Interviewer: A loop cysteine stands out in this site on the probable chemoreceptor glutamine deamidase CheD from Rhodobacterales.

The target is: MSQPENIIHIIQGQFHVSNRPGDVLATVLGSCVAACLYDPENKVGGMNHFLLPGSDPNAGSNVKYGAHSMEMLINTLIRKGAMRNRIEAQLFGGGNVVKGISRIGESNASFARKFVMDEGLKLTKTDLGGKTGRRVRFNCTTGFAKVQVFNVVEEQPQRPTRPAARPTKPVGEVELF

The starting minibinder is: SREEDRRRALRVILRPARAAENEEEPGYEIVEEEEEDEEERRFWSQPIFLLIFAMDLLSALLQ

Co-folded model of the target and the binder:
């Protein structure tokens, strides 16, 4: 393989779609969700990174916002040759990664799962919820997602300026899936 | 390149689970896992990823 990888970073509110070999989308998730969508016949894929603006996934504004995020991704895939009935979906994120924060991550995960089911997309992989962060790399032309789970309490900006009395061990390596 | 990624992932990723999981340390390849962890750690330590995660956390806090 002579194609160098081109890393494209996906931040909250963004999405990207590519059919160019070597394009790898990368993001880090706490409470947000990333949907990785892929058409295996056309070899085109994309990723978004979104958070609903409230905790009720069934509130009309959240439904409209989340649907828009997903529709932009789907429509761009279709513009690049994907067929809706071939799109495979992988969903990651939605964790409760900071103690005391509301359950916004669960709402995001619930919305994303329901959207994929309601739209008839083929859901092939999930790693949603829990109390962990996730690092995701997604190859747009192969559809392969690599997910690493990490424990936020131990890896959150552990700047050396803090007293080291805190526990610091990372954990939650899901097979490092 | 997909093969390479998968090979590395397979080596270091064992399913921890609860109780038993770490039963743990699945015999692992602690040494190889550490080497691959170091490359992965270097990749994910780039400042852009800290920023992405910080923005994710901030978004949740501002809800």
């Amino acid at each position: 393989m002579s194609q160098p990888e081109n890393i494209i970073h996906i931040i909250q509110g963004q999405f990207h779609v590519s059919n160019r070999p070597g394009d790898v989308l990368a993001t880090v998730l706490g409470s947000c969700v990333a949907a990785c969508l892929y058409d295996p016949e056309n070899k085109v894929g994309g990723m978004n990174h979104f958070l609903l603006p409230g905790s009720d996934p069934n509130a009309g504004s959240n439904v409209k916002y989340g649907a828009h995020s997903m529709e932009m991704l789907i429509n761009t895939l279709i513009r690049k040759g994907a067929m809706r009935n071939r799109i495979e979906a992988q969903l990651f994120g939605g964790g409760n990664v900071v103690k005391g924060i509301s359950r916004i991550g669960e709402s995001n995960a619930s919305f994303a799962r329901k959207f994929v089911m309601d739209e008839g997309l083929k859901l092939t992989k999930t790693d949603l919820g829990g109390k962990t962060g996730r690092r995701v790399r997604f190859n747009c032309t192969t559809g392969f997602a690599k997910v690493q789970v990490f424990n936020v309490v131990e890896e959150q900006p552990q700047r050396p300026t803090r007293p080291a009395a805190r526990p610091t061990k990372p954990v939650g390596e899901v097979e490092l899936f | 390149s997909r093969e390479e990624d998968r090979r590395r992932a397979l080596r270091v990723i064992l399913r921890p689970a609860r109780a038993a999981e770490n039963e743990e340390e699945p015999g692992y390849e602690i040494v190889e896992e550490e080497e691959e962890d170091e490359e992965e750690r270097r990749f994910w330590s780039q400042p852009i990823f800290l920023l992405i995660f910080a923005m994710d956390l901030l978004s949740a806090l501002l809800q």

How do they meet?

Designer: The binder's third helix places Asp56 against that cysteine, Cys32, while its second helix meets the target's strands. All structures and binding outcomes here are computed, not measured.

Interviewer: What does the first binder mutation, Arg6Lys, do?

Designer: Arg6, in the first helix, rests against target Phe144. The change is predicted to be neutral. The pose shifts and lysine finds no lasting partner, so that contact seems dispensable.

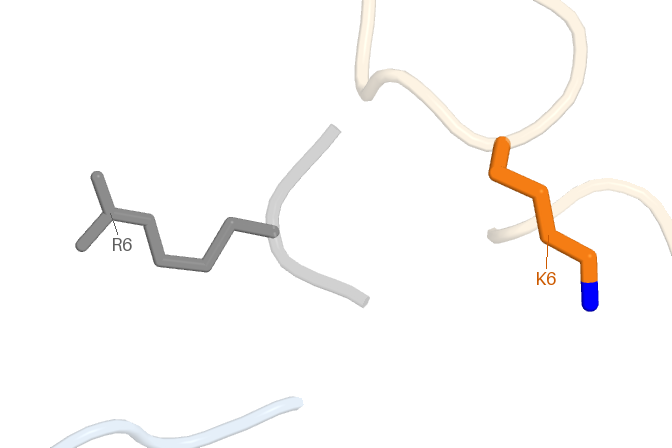
Arg6Lys, with no target residue near enough to draw; close-ups show old side chains in gray, new ones in orange and target residues in blue. In every panel, a dashed line is a polar contact in that particular model; the discussion ignores those that don't recur across predictions.

Interviewer: And Arg6Tyr/Trp44Phe?

Designer: Alongside Arg6, this replaces second-helix Trp44, which lies against target Val28, Arg135, Val136 and Arg137. Predicted binding is sharply reduced. No reliable pose emerges, and this round cannot separate the mutations.

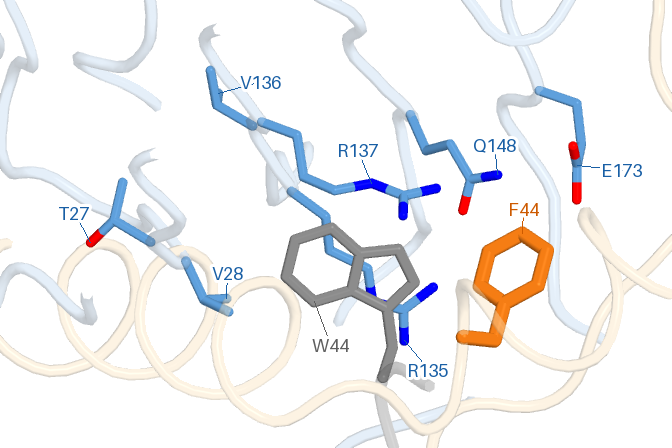
Trp44Phe near target Val28, Arg135, Val136 and Arg137.

Interviewer: What about Arg2Met/Glu40His?

Designer: Arg2 has no lasting contact, while second-helix Glu40 forms salt bridges with target Arg137 and Lys146 and hydrogen-bonds to Gln148. The pair is predicted to be strongly deleterious, leaving the placement uncertain. Losing a negative charge beside basic residues is a plausible cause, but neither mutation is isolated.

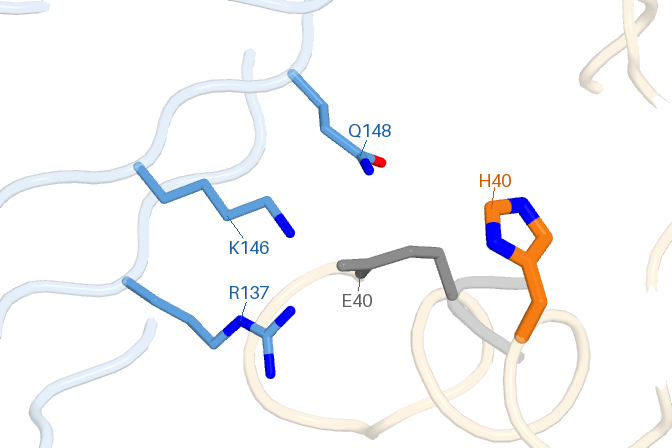
Glu40His near target Arg137, Lys146 and Gln148.

Interviewer: How does Trp44Phe fare alone?

Designer: The tryptophan spans target Val28 and Arg135 through Arg137, and replacing it is predicted to impair binding greatly. Again the pose is unreliable. This mutation could therefore explain the earlier pair's result, perhaps because a smaller ring covers less of the patch.

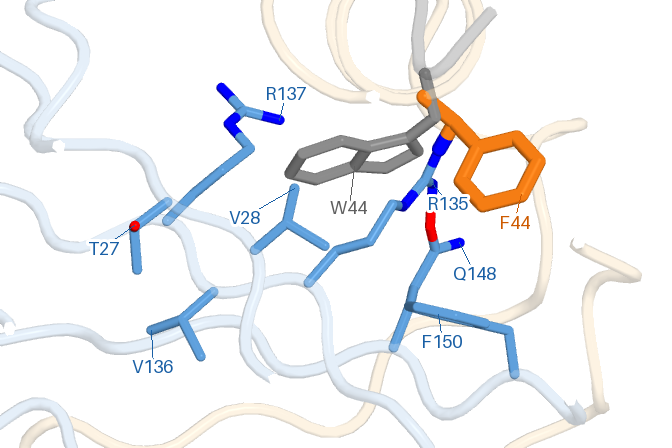
Trp44Phe beside target Val28, Arg135, Arg137 and Phe150.

Interviewer: What happens with Glu34Gly?

Designer: Glu34 is a loop residue without a steady partner. The predicted effect is positive, and this becomes the working design. Glycine has no partner either, but the pose shifts: binder Gly27 makes a backbone hydrogen bond with target Ala145, and binder Tyr28 and Glu29 reach Lys125 and Phe144, although Glu40 loses its bridge to Arg137. Added flexibility may let the binder's strand settle.

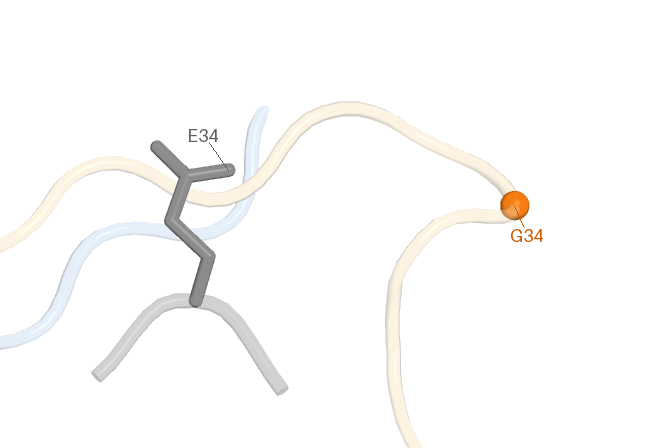
Glu34Gly, with no target residue within drawing range.

Interviewer: And Val31Ala, in the same loop?

Designer: Val31 touches target Lys146 and Gln148, and its backbone hydrogen-bonds with Val147 and Val149. The mutation is predicted to be deleterious. The pose moves, alanine holds no contact, and binder Glu33 loses its backbone pairing with target Val149. Valine's branched side chain favors an extended chain, which probably supports such pairing.

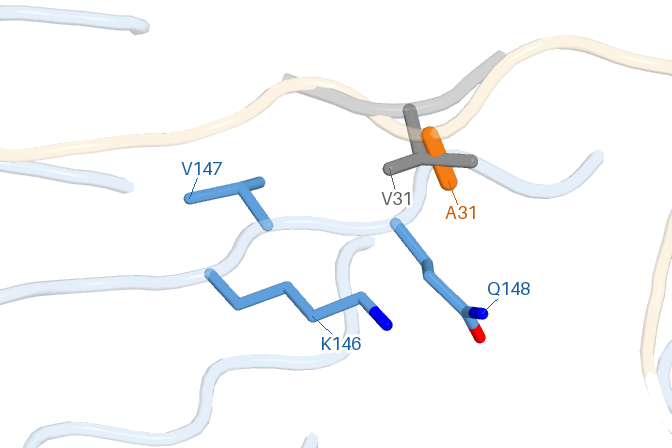
Val31Ala near target Lys146, Val147 and Gln148.

Interviewer: What does Tyr28Phe change?

Designer: Tyr28, on the binder's strand, meets target Lys125 and Ala145. Predicted binding is unchanged. Phenylalanine touches Lys125 and Phe92, suggesting the hydroxyl matters little here.

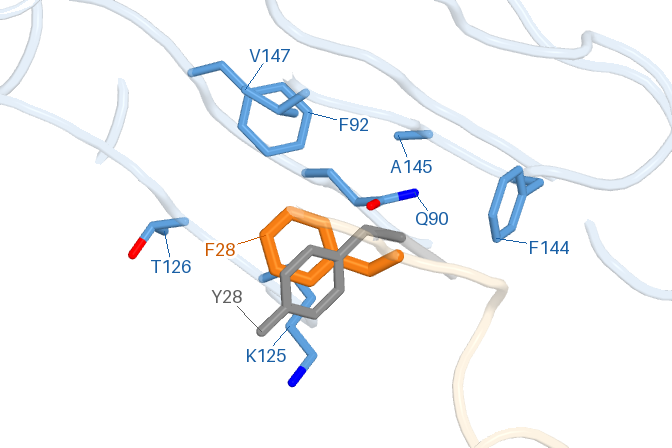
Tyr28Phe near target Phe92, Lys125 and Ala145.

Interviewer: And Tyr28Ala?

Designer: This removes the ring beside target Lys125 and Ala145. It is predicted to be beneficial and joins the working design. Alanine keeps both contacts, binder Ile30 reaches target Val147, and binder Glu33 trades hydrogen bonds to Asn151 for a salt bridge with Arg135. A small side chain may let the strand sit better in this pose.

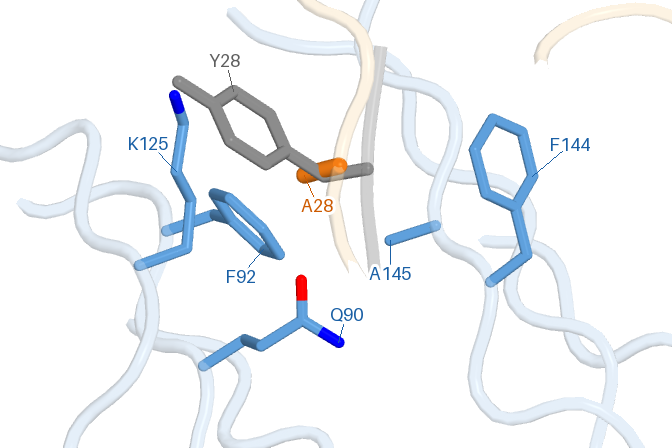
Tyr28Ala near target Phe92, Lys125 and Ala145.

Interviewer: How about Ile30Leu?

Designer: Ile30, on that strand, contacts target Lys125, Asp127 and Val147. The predicted effect is negative. Leucine finds no stable partner, and binder residues 27 to 29 lose contacts as the pose shifts, though Glu40 regains target Arg137. Isoleucine branches nearer the backbone and probably suits a strand better.

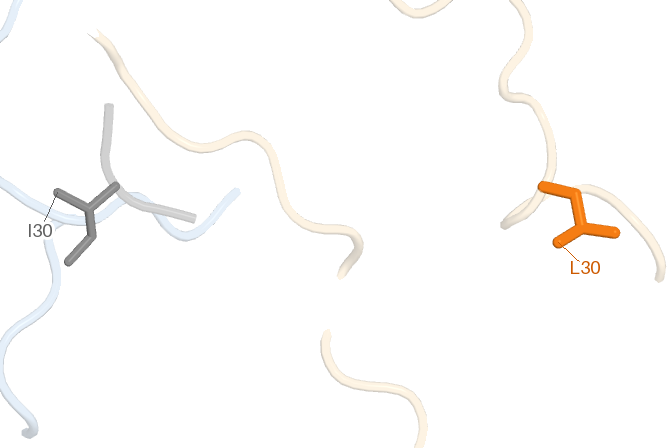
Ile30Leu, with no target residue close enough to show.

Interviewer: What does Val31Ala do in this background?

Designer: Val31 still pairs with the target backbone at Val147 and Val149 and touches Gln148. Predicted binding is reduced. The pose shifts and alanine keeps only the Val147 pairing, again suggesting that valine steadies this segment.

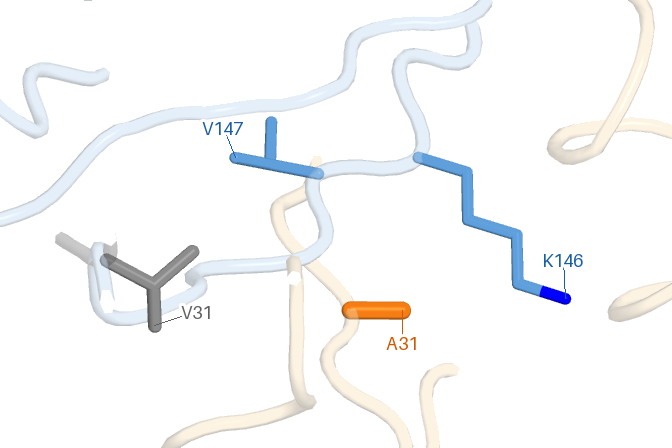
Val31Ala near target Lys146 and Val147.

Interviewer: And Leu57Phe, in the third helix?

Designer: Leu57 only grazes target Val97 and Val98. The mutation is predicted to be neutral. The ring meets both valines more fully, but binder Glu33 loses contact with target Gln148, so the changes may cancel.

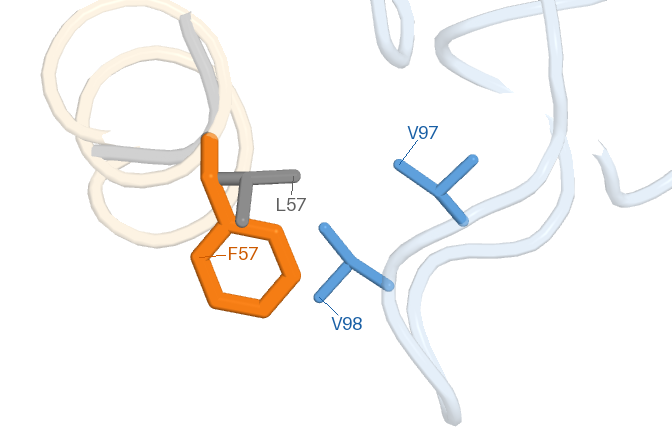
Leu57Phe beside target Val97 and Val98.

Interviewer: What about Pro16Trp/Glu23Gly?

Designer: Neither Pro16, in the first helix, nor Glu23, in a loop, has a steady partner. Together the mutations are predicted to improve binding greatly, and both enter the working design. Trp16 lies against target Phe150, while Gly23 makes no lasting contact. In a new pose, binder Asp5, Ala9 and Val12 reach target Lys99, Ile101 and Val98, and residues 27 to 29 leave their former partners. Aromatic contact, a helix freed of proline and a looser loop could all contribute, so neither mutation gets sole credit.

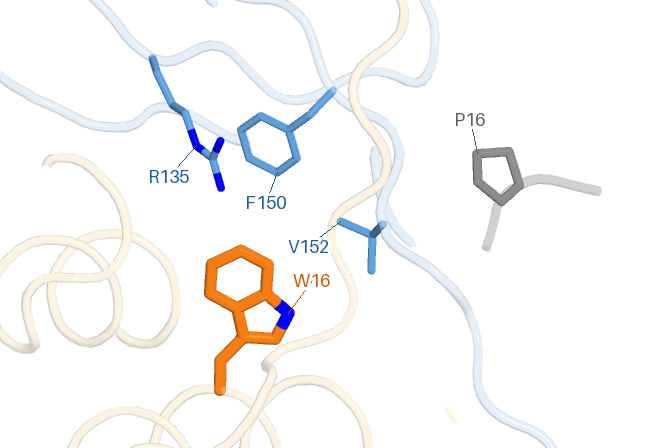
Pro16Trp near target Arg135, Phe150 and Val152.

Interviewer: How does Trp44Phe fare in that pose?

Designer: Trp44 still covers target Val28 and Arg135 through Arg137. This time predicted binding is unchanged, and tryptophan stays. Phenylalanine keeps those contacts except Val136. Perhaps support elsewhere now makes the smaller ring tolerable.

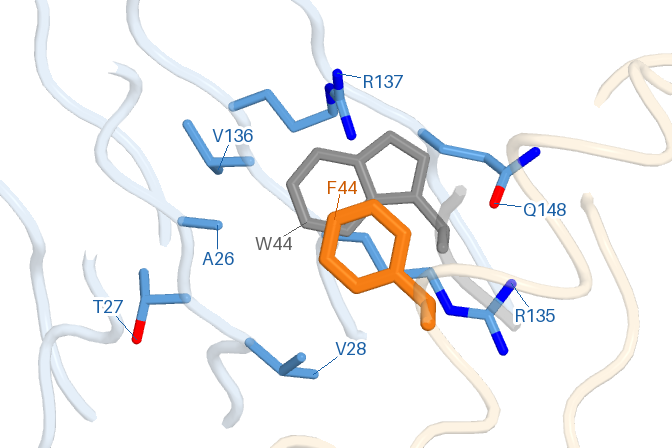
Trp44Phe near target Val28, Arg135, Val136 and Arg137.

Interviewer: And Trp44Glu?

Designer: This puts an acid where the ring meets the target's valines and arginines. The predicted effect is strongly negative. Glutamate retains only Arg135, and binder Phe43 loses target Ala26. The patch apparently needs broad nonpolar cover more than an opposite charge.

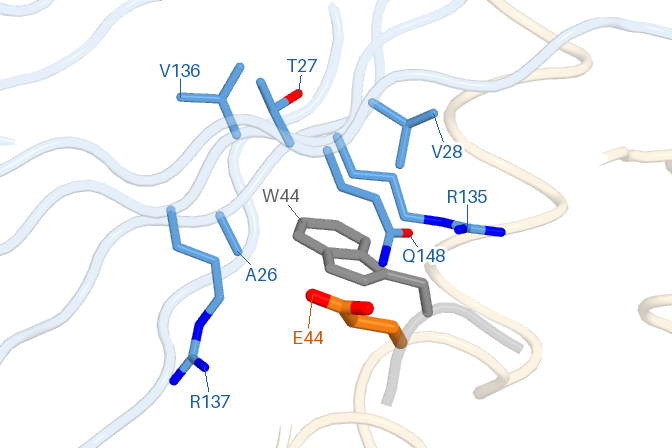
Trp44Glu near target Ala26, Val28, Arg135 and Arg137.

Interviewer: What of Trp44Asp?

Designer: It replaces the same ring on the same patch, and is predicted to impair binding severely. Aspartate merely brushes target Arg135 and Gln148, while binder Phe43 loses Ile7 and Ala26, and Glu40 its bridge to Arg137. The ring seems to support its neighbors too.

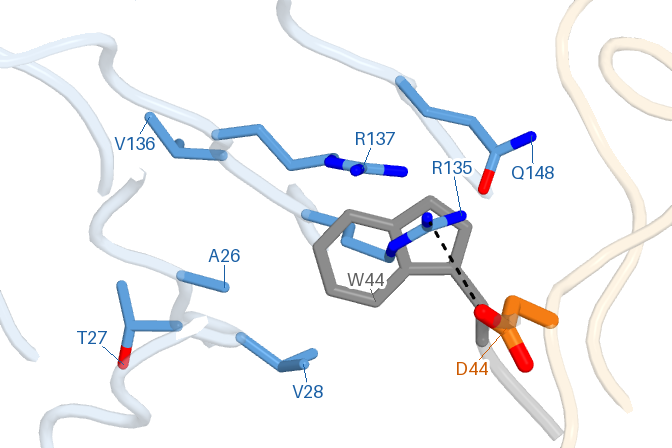
Trp44Asp near target Val28, Arg135, Arg137 and Gln148.

Interviewer: What does Ala28Tyr do?

Designer: Binder Ala28 now faces target Phe150. Predicted binding is improved, so tyrosine returns to the working design. It keeps that contact, and binder Arg8 gains a salt bridge with target Glu154. The reversal probably reflects the new surroundings: a ring may suit Phe150 better than it suited Lys125 and Ala145.

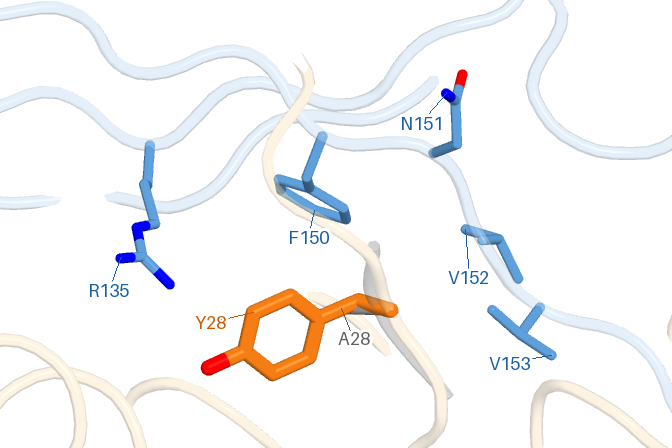
Ala28Tyr near target Arg135, Phe150 and Val152.

Interviewer: And Val12Ala?

Designer: Val12, in the first helix, touches target Val152 and Glu154. The change is predicted to be neutral. Alanine only skims Val98, so valine's contacts appear to add little.

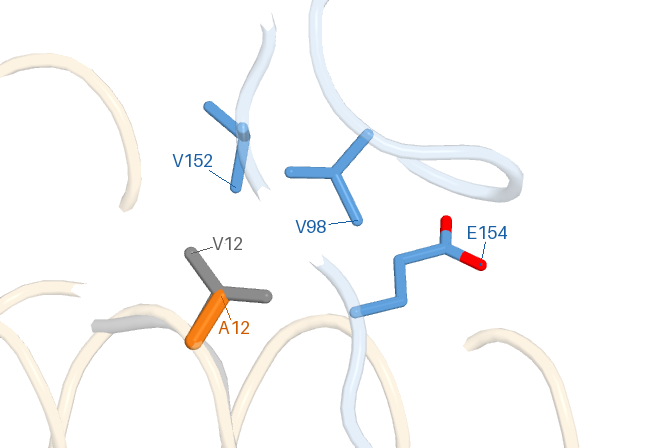
Val12Ala near target Val98, Val152 and Glu154.

Interviewer: Which design comes out best?

Designer: The one carrying Pro16Trp/Glu23Gly/Glu34Gly, with Tyr28 restored. Its predicted binding is greatly improved over the start, and its modelled interface is confident.

Its sequence is: SREEDRRRALRVILRWARAAENGEEPGYEIVEEGEEDEEERRFWSQPIFLLIFAMDLLSALLQ

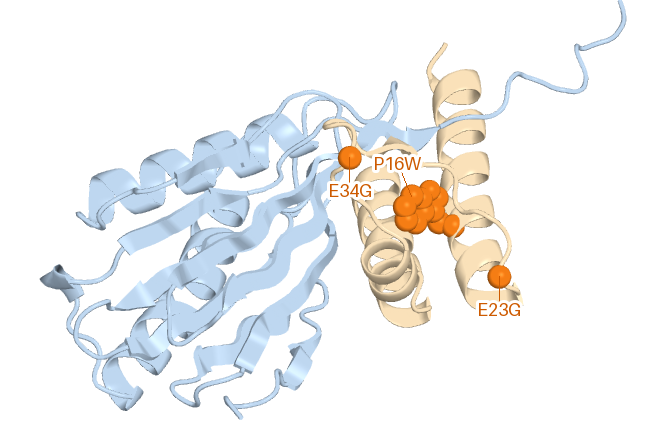
The final complex, with the target pale blue, the binder pale orange and side chains differing from the start as orange spheres.

Interviewer: What does this target want from a binder?

Designer: The predictions favor a large aromatic at binder position 44, over target Val28 and Arg135 through Arg137. Tryptophan is safest, phenylalanine depends on context, and acids are best avoided. They also favor aromatics at 16 and 28 around target Phe150, although Trp16 is only assessed together with Gly23.

Binder residues 27 to 31 pair with the target's backbone between Val149 and Val153. In the earlier pose, branched Ile30 and Val31 outperform leucine and alanine respectively, and glycine at 34 helps. Binder Glu40 supplies a negative charge for target Arg137 and Lys146.

In the third helix, nonpolar Ile48, Phe49, Ile52 and Phe53 cover the surface around target His9, Ile11 and Val28, while Asp56 hydrogen-bonds to the backbone from Gly30 to Cys32. These positions are never mutated, so their importance is inferred from the modelled contacts alone.